Tuning an antibody Fv against a PD-(D/E)XK endonuclease-like protein

A tyrosine on one helix of the target, a PD-(D/E)XK endonuclease-like domain-containing protein, lay surrounded by greasy side chains from the starting antibody's heavy chain. All structures and binding effects described here were computed, and none was measured at the bench.

Target sequence: MSIRHNCESSGCYIKKQTPDWGFLDNSFSGKIKISDMDGMVEANGHLLILEWKREGVAISDGQRIMFEKITTNSRITVYVIFGDPEYSIPKHIKIYKDGVIVNDKECAAENLKNYCTYWEKSVRELITDN

Starting Fv: VH: QVQLVQSGAEVVKPGASVKVSCKASGYTFILSFIHWVRQAPGQGLEWIGSIEAVFGNSNYAQKFQGRATLTVDTSISTAYMELSRLRSDDTAVYYCTRTSFLDYLLMDVWGKGTTVTVSS VL: DIVMTQTPLSLSVTPGQPASISCKSSQSLDRGDGQATLSWYLQKPGQSPQSLIYKLSNRASGVPDRFSGSGSGTDFTLKISRVEAEDVGVYYCGQATDLPRTFGSGTKVEIK

Predicted structure:
Amino acid sequence: MSIRHNCESSGCYIKKQTPDWGFLDNSFSGKIKISDMDGMVEANGHLLILEWKREGVAISDGQRIMFEKITTNSRITVYVIFGDPEYSIPKHIKIYKDGVIVNDKECAAENLKNYCTYWEKSVRELITDN
Amino acid sequence: QVQLVQSGAEVVKPGASVKVSCKASGYTFILSFIHWVRQAPGQGLEWIGSIEAVFGNSNYAQKFQGRATLTVDTSISTAYMELSRLRSDDTAVYYCTRTSFLDYLLMDVWGKGTTVTVSS
Amino acid sequence: DIVMTQTPLSLSVTPGQPASISCKSSQSLDRGDGQATLSWYLQKPGQSPQSLIYKLSNRASGVPDRFSGSGSGTDFTLKISRVEAEDVGVYYCGQATDLPRTFGSGTKVEIK
């Protein structure tokens, strides 16, 4: 879960970050529950999911399995961004596509911008590549 | 048609370096990864590494980390593999192959291979 | 590294007969929805490898339907329903689940 630590008022963070979905906890079987999503982008029917992690925090087994499954045989790509989400300072990226990690690399903000642009161009150019 | 055309055979001495090229045609080069796979005489396949054509970011098998260098020149749709400090057990055929954005798992086009012979 | 163990090392098959090649991985390659990050390649004599099957059971373009891939977890099989002369070569399995990508040692298929 990404945590915003520099909200400017005492109630700002809670009210602006996430709704309280607790009332739905029993709507799903087993350990299935509603997950937070840090960001998403849609282009040409494809979905890019952006997930922040603090530097040094590992992807949990539950998240890893989810990222593998949702990118398998789908139009979903996941960028897991490690760094400082509070100040938007990325340090490293793991990219999931087709059920595997396709990139695992140092990543500064300029690189992340380029990956986002590349993703959008890639999903849109698939239609025009004859 | 989609093609990967590799540079010609090389004979080199131990301790030297070799640089093999892989020129792509017939598709949008920056939408692909180029992988390098080698095959020693009478042996199986060994993955060396891959490079993302659009940004030049590369990954290597740990065995090759520090000896292999993958690069691209997008202006001429060409990938390169340089292997340094060559040893006799680096004698092999070196293949390039691509995967694409749509199918990161499918190596659908292969170069014909470049024979590198390390002779002492 | 994920170790891929392939059996048998060689097959001699009468034309028209089936062939089966086994591949075992040192860890699960499963990705959900009956998918796995396991591929099969054929290297015909004197040629580069070519993809036959990717994502467990998907045939690459131009690959005849006599080739089929199956399996789950750590155990995988390539089947050739009727071996033809053009199928001669070395077959490799390969995984793309983790880096580095790794391959089996190969199975040489010959015609009797």

That tyrosine was Tyr118, and the site ran from its helix across a strand carrying Val100 to Lys105 and into nearby loops. Heavy- and light-chain residues are prefixed H: and L:, target residues have no prefix, and numbering is sequential along each chain. Each variant was built on and compared with the best design so far, the reference.

H:F101G removed a CDR-H3 ring that rested against Trp119. With this mutation, the binder was predicted to grip the target far worse. No reliable pose emerged, but glycine may have both left a gap and loosened the loop.

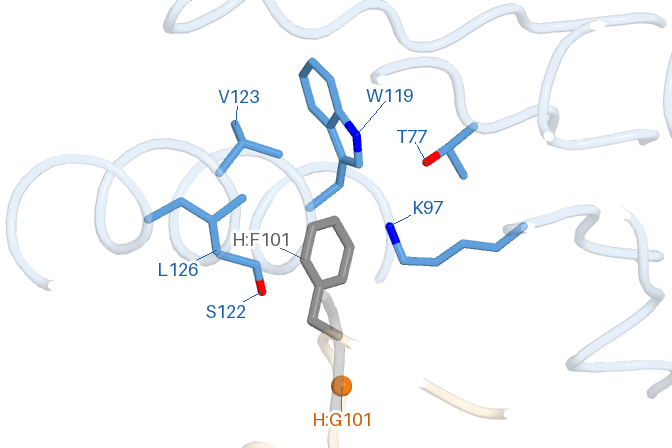
H:F101G near Trp119, Ser122 and Leu126, with the old side chain gray, the new one orange and target residues blue. Dashes in these pictures mark polar contacts in a single prediction; the text goes by what most predictions agree on, which may be fewer bonds.

H:S58N and H:L105Y came together. The serine, in CDR-H2, hydrogen-bonded through its backbone to Lys105, while the leucine, in CDR-H3, lay against Asp98 and Val100. The pair brought a large loss in computed affinity. The complex could not be modelled with confidence, and neither mutation could be blamed alone.

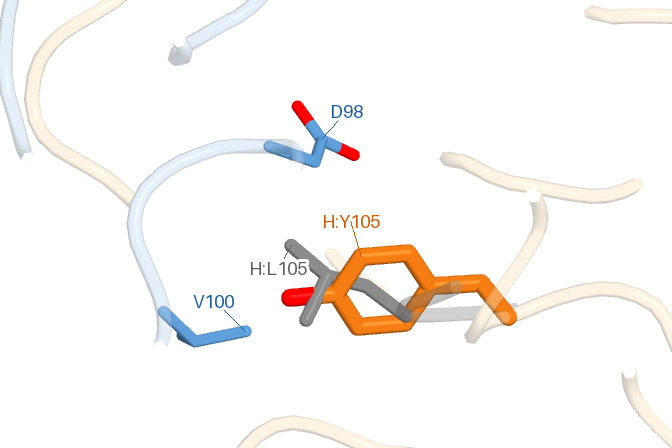
H:L105Y beside Asp98 and Val100.

H:V54L enlarged a CDR-H2 valine that leaned on Tyr118. This variant was expected to bind much less tightly than the reference. Its placement was uncertain, so the contacts offered no explanation.

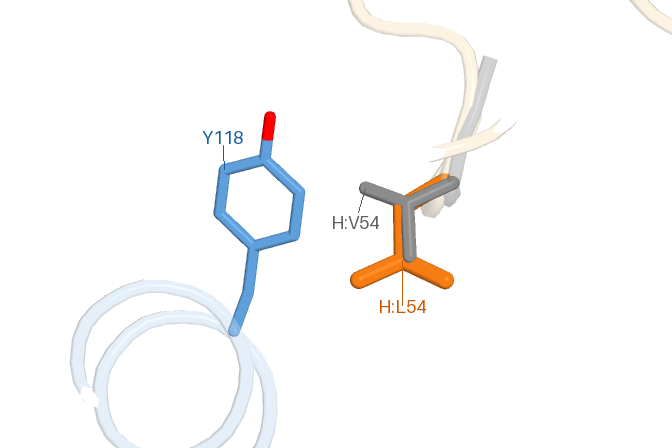
H:V54L beside Tyr118.

H:S58K replaced only the serine whose backbone bonded to Lys105. Here, predicted binding was lower. There was no trustworthy pose, though a positive charge so near Lys105 could have been repelled.

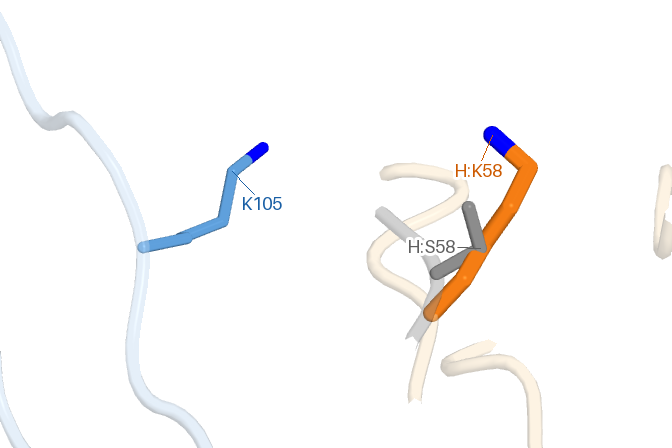
H:S58K beside Lys105.

L:T37S took a methyl group from a CDR-L1 threonine that touched Val100. It made modelled binding much weaker. The binder again found no dependable position, and losing nonpolar surface beside Val100 was one possible cause.

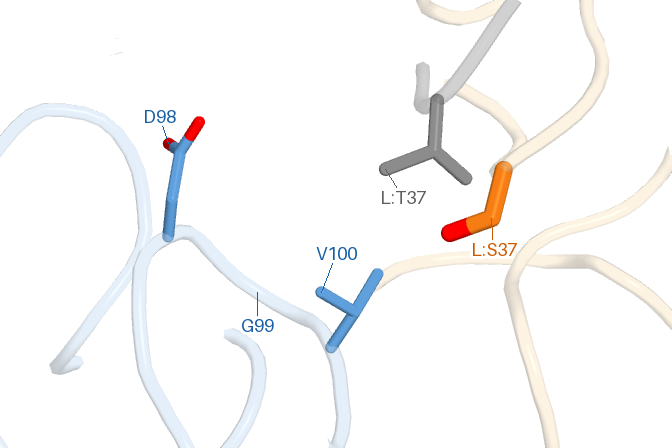
L:T37S near Asp98, Gly99 and Val100.

L:D33E lengthened a CDR-L1 aspartate that had no lasting contact with the target. With it, the binder was predicted to hold the target better, and this variant became the reference. The glutamate made no lasting contact either, and L:Thr37 eased away from Val100, so the contacts did not account for the gain.

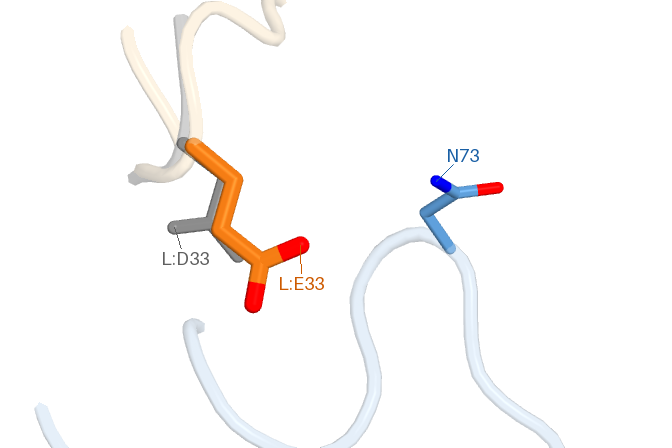
L:D33E near Asn73.

H:S58T added a methyl to a serine that by now only grazed Lys105. The calculation showed essentially no change in affinity, and the reference stood. Threonine also just brushed Lys105, suggesting that a small hydroxyl side chain was tolerated while contributing little. Elsewhere, H:Leu31 gained contact with Lys121 and Glu125 and the H:Leu102 backbone bonded to Lys97, while H:Thr28 left Ile127.

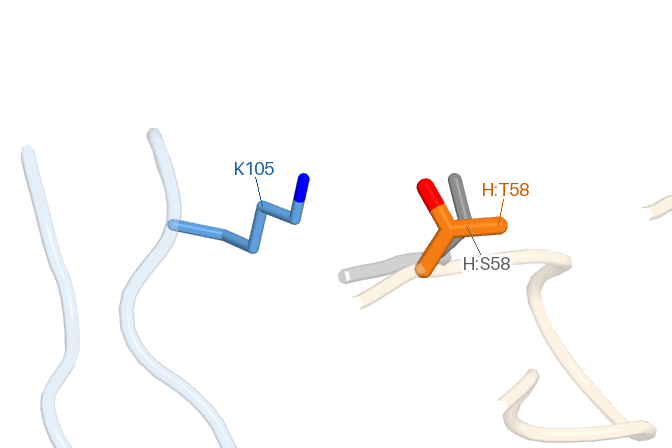
H:S58T beside Lys105.

H:F55E put an acid in place of a CDR-H2 ring that lay across Asn114, Tyr115 and Tyr118. The variant was expected to bind more tightly and became the reference. The glutamate hydrogen-bonded to Asn111 and Asn114 while resting against Asn111 and Tyr115. This part of the helix probably suited a side chain that could accept hydrogen bonds from the asparagine amides, which phenylalanine could not. The pose also shifted: H:Thr28 bonded to Glu125, H:Ile30 settled against Tyr118, and H:Leu31 traded Ser122 and Ile127 for Lys121.

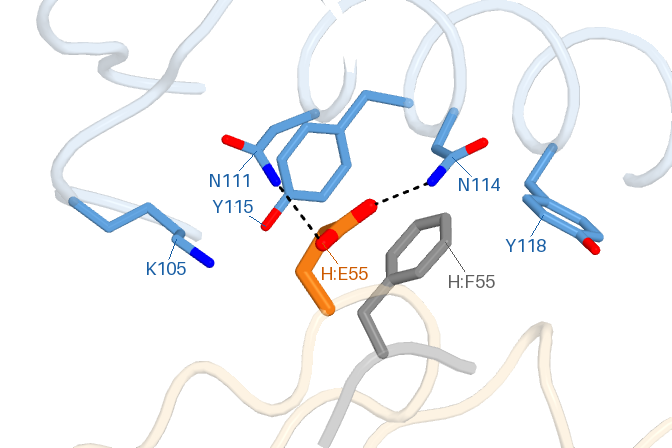
H:F55E among Asn111, Asn114, Tyr115 and Tyr118.

H:E55L swapped that glutamate, with its bonds to both asparagines, for a nonpolar side chain. For this variant, computed binding was lower. Leucine still lay against Asn111 and Tyr115 but could form neither hydrogen bond, and neighbouring CDR-H2 contacts rearranged. Filling the space was apparently not enough.

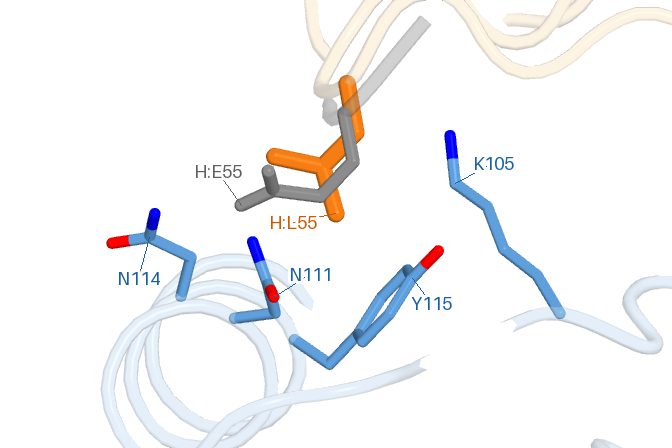
H:E55L near Asn111, Asn114 and Tyr115.

H:E55D kept the charge but shortened the same asparagine-bound side chain by one methylene. This made predicted binding far weaker. Aspartate formed a salt bridge with Lys105 instead, giving up both asparagines and Tyr115, and H:Val54 lost touch with Asn114. Glutamate's advantage therefore seemed to need its reach as well as its carboxylate.

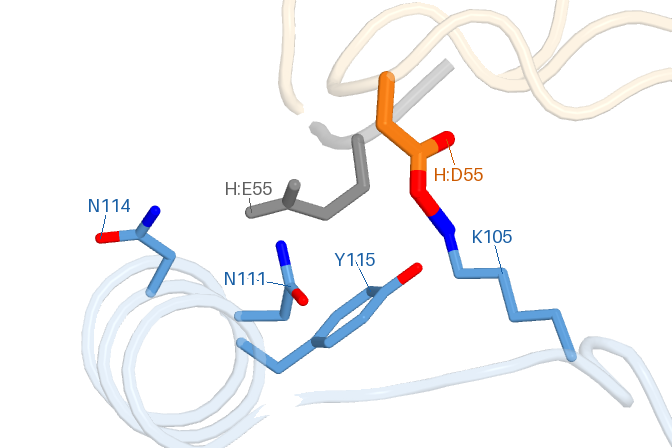
H:E55D near Lys105, Asn111, Asn114 and Tyr115.

H:D103N and L:T37I were introduced together. The CDR-H3 aspartate sat close to the like-charged Asp98, and the threonine only skimmed Asp98 and Val100. With both, the binder was predicted to grip better, and it became the reference. The asparagine made only glancing contact with Asp98, while the isoleucine nestled against Val100. H:Leu31 also regained Ser122, and L:Lys55 bonded to the Thr72 backbone. Relief of repulsion and better hydrophobic contact were both plausible, the latter agreeing with the serine result at L:37, but their shares could not be separated.

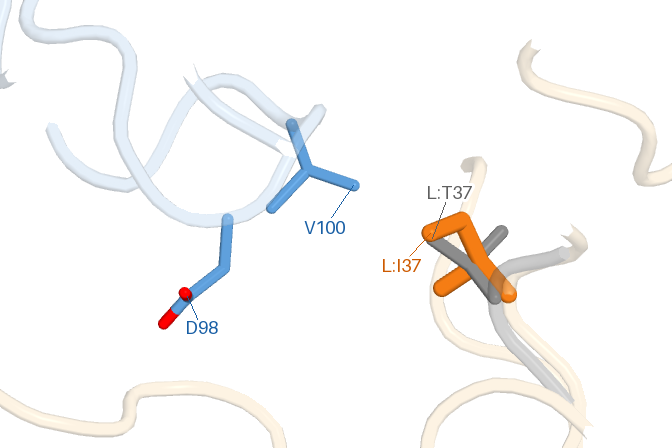
L:T37I beside Asp98 and Val100.

H:V54L was next combined with H:N103P. The valine now touched Asn114, Tyr115 and Tyr118, and the asparagine lay at the edge of Asp98. The result was a large loss in modelled affinity. No credible pose was found. Proline might have distorted CDR-H3, but its effect could not be told apart from the leucine's.

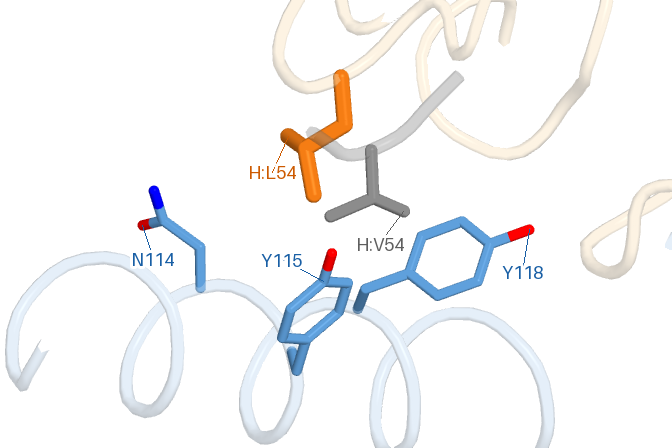
H:V54L near Asn114, Tyr115 and Tyr118.

H:V54L was then paired with L:P100L, replacing the same helix-facing valine and a CDR-L3 proline with no persistent target contact. This variant was expected to bind more tightly and became the reference. H:Leu54 lay against Tyr115 and Tyr118, while L:Leu100 stayed clear of the target. Its neighbour L:Leu99 reached Ile101, H:Glu52 bonded to Asn103, and L:Lys55 moved from Thr72 to Asp98, though H:Leu31 lost Glu125. Removing the proline may have let CDR-L3 settle against the strand, but neither mutation could take the credit alone. Given its earlier showings, leucine at H:54 seemed to depend on the surrounding sequence.

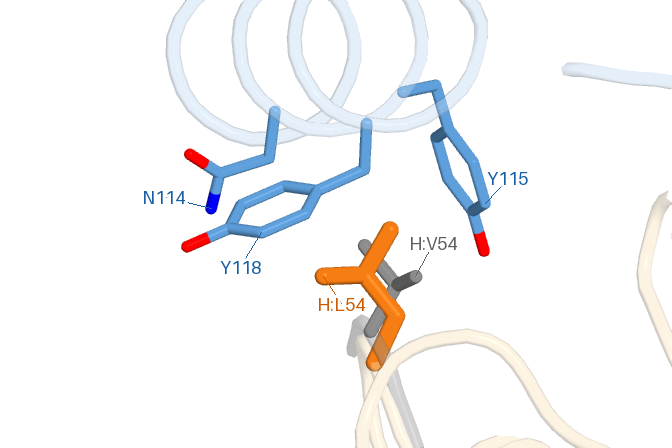
H:V54L alongside Asn114, Tyr115 and Tyr118.

H:F101V shrank the CDR-H3 ring, which by then rested on Ser122. Predicted binding held about steady, and the reference was kept. Valine made only light contact with Lys97 and Ser122, and the H:Leu102 backbone lost its bond to Lys97. The ring thus seemed dispensable here. The loss with glycine suggested that some side chain was needed, although that test used the starting design.

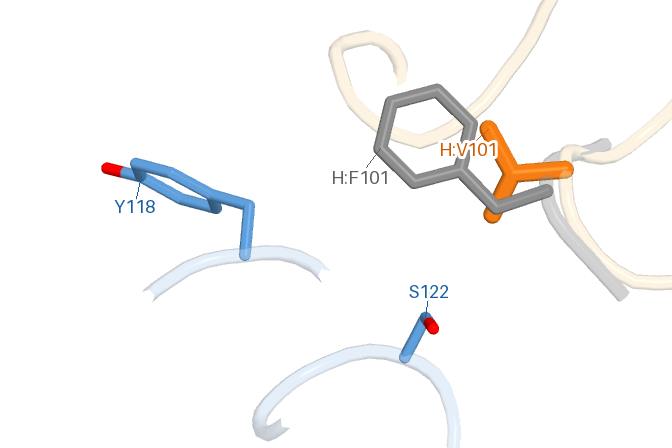
H:F101V near Tyr118 and Ser122.

The best design overall carried H:V54L, H:F55E, H:D103N, L:D33E, L:T37I and L:P100L. It was predicted to bind far better than the start, with a confidently modelled interface.

Final Fv: VH: QVQLVQSGAEVVKPGASVKVSCKASGYTFILSFIHWVRQAPGQGLEWIGSIEALEGNSNYAQKFQGRATLTVDTSISTAYMELSRLRSDDTAVYYCTRTSFLNYLLMDVWGKGTTVTVSS VL: DIVMTQTPLSLSVTPGQPASISCKSSQSLDRGEGQAILSWYLQKPGQSPQSLIYKLSNRASGVPDRFSGSGSGTDFTLKISRVEAEDVGVYYCGQATDLLRTFGSGTKVEIK

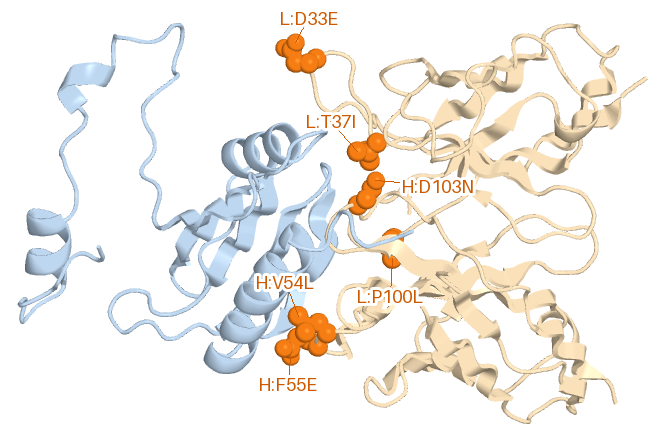
The final complex, with the target pale blue, the binder pale orange and side chains that differ from the start as orange spheres.

On this target, the predictions favored nonpolar cover for Tyr118 from H:Ile30, H:Leu31 and H:54, with polar partners alongside. The clearest preference was glutamate at H:55, long enough to bond with Asn111 and Asn114; phenylalanine, leucine and especially aspartate fared worse. In the final model, H:Glu52 bonded to Asn103 and Tyr115, and H:Leu102 lay against Ser122, Val123 and Leu126. Hydrophobic surfaces from L:Ile37, H:Tyr104 and L:Leu99 covered the strand from Val100 onward, and L:Arg31 and L:Lys55 formed salt bridges with Glu68 and Asp98. Most of these contacts were never tested by mutation.

The predictions also favored serine or threonine at H:58 and phenylalanine or valine at H:101. Isoleucine at L:37 with neutral asparagine at H:103 was supported only as a pair, as were the leucines at H:54 and L:100, and the benefit of glutamate at L:33 remained unexplained. They argued against glycine at H:101, serine at L:37, lysine at H:58 and enlarging H:54 alone in the starting design, and cast doubt on proline at H:103 and on the pairing of H:S58N with H:L105Y.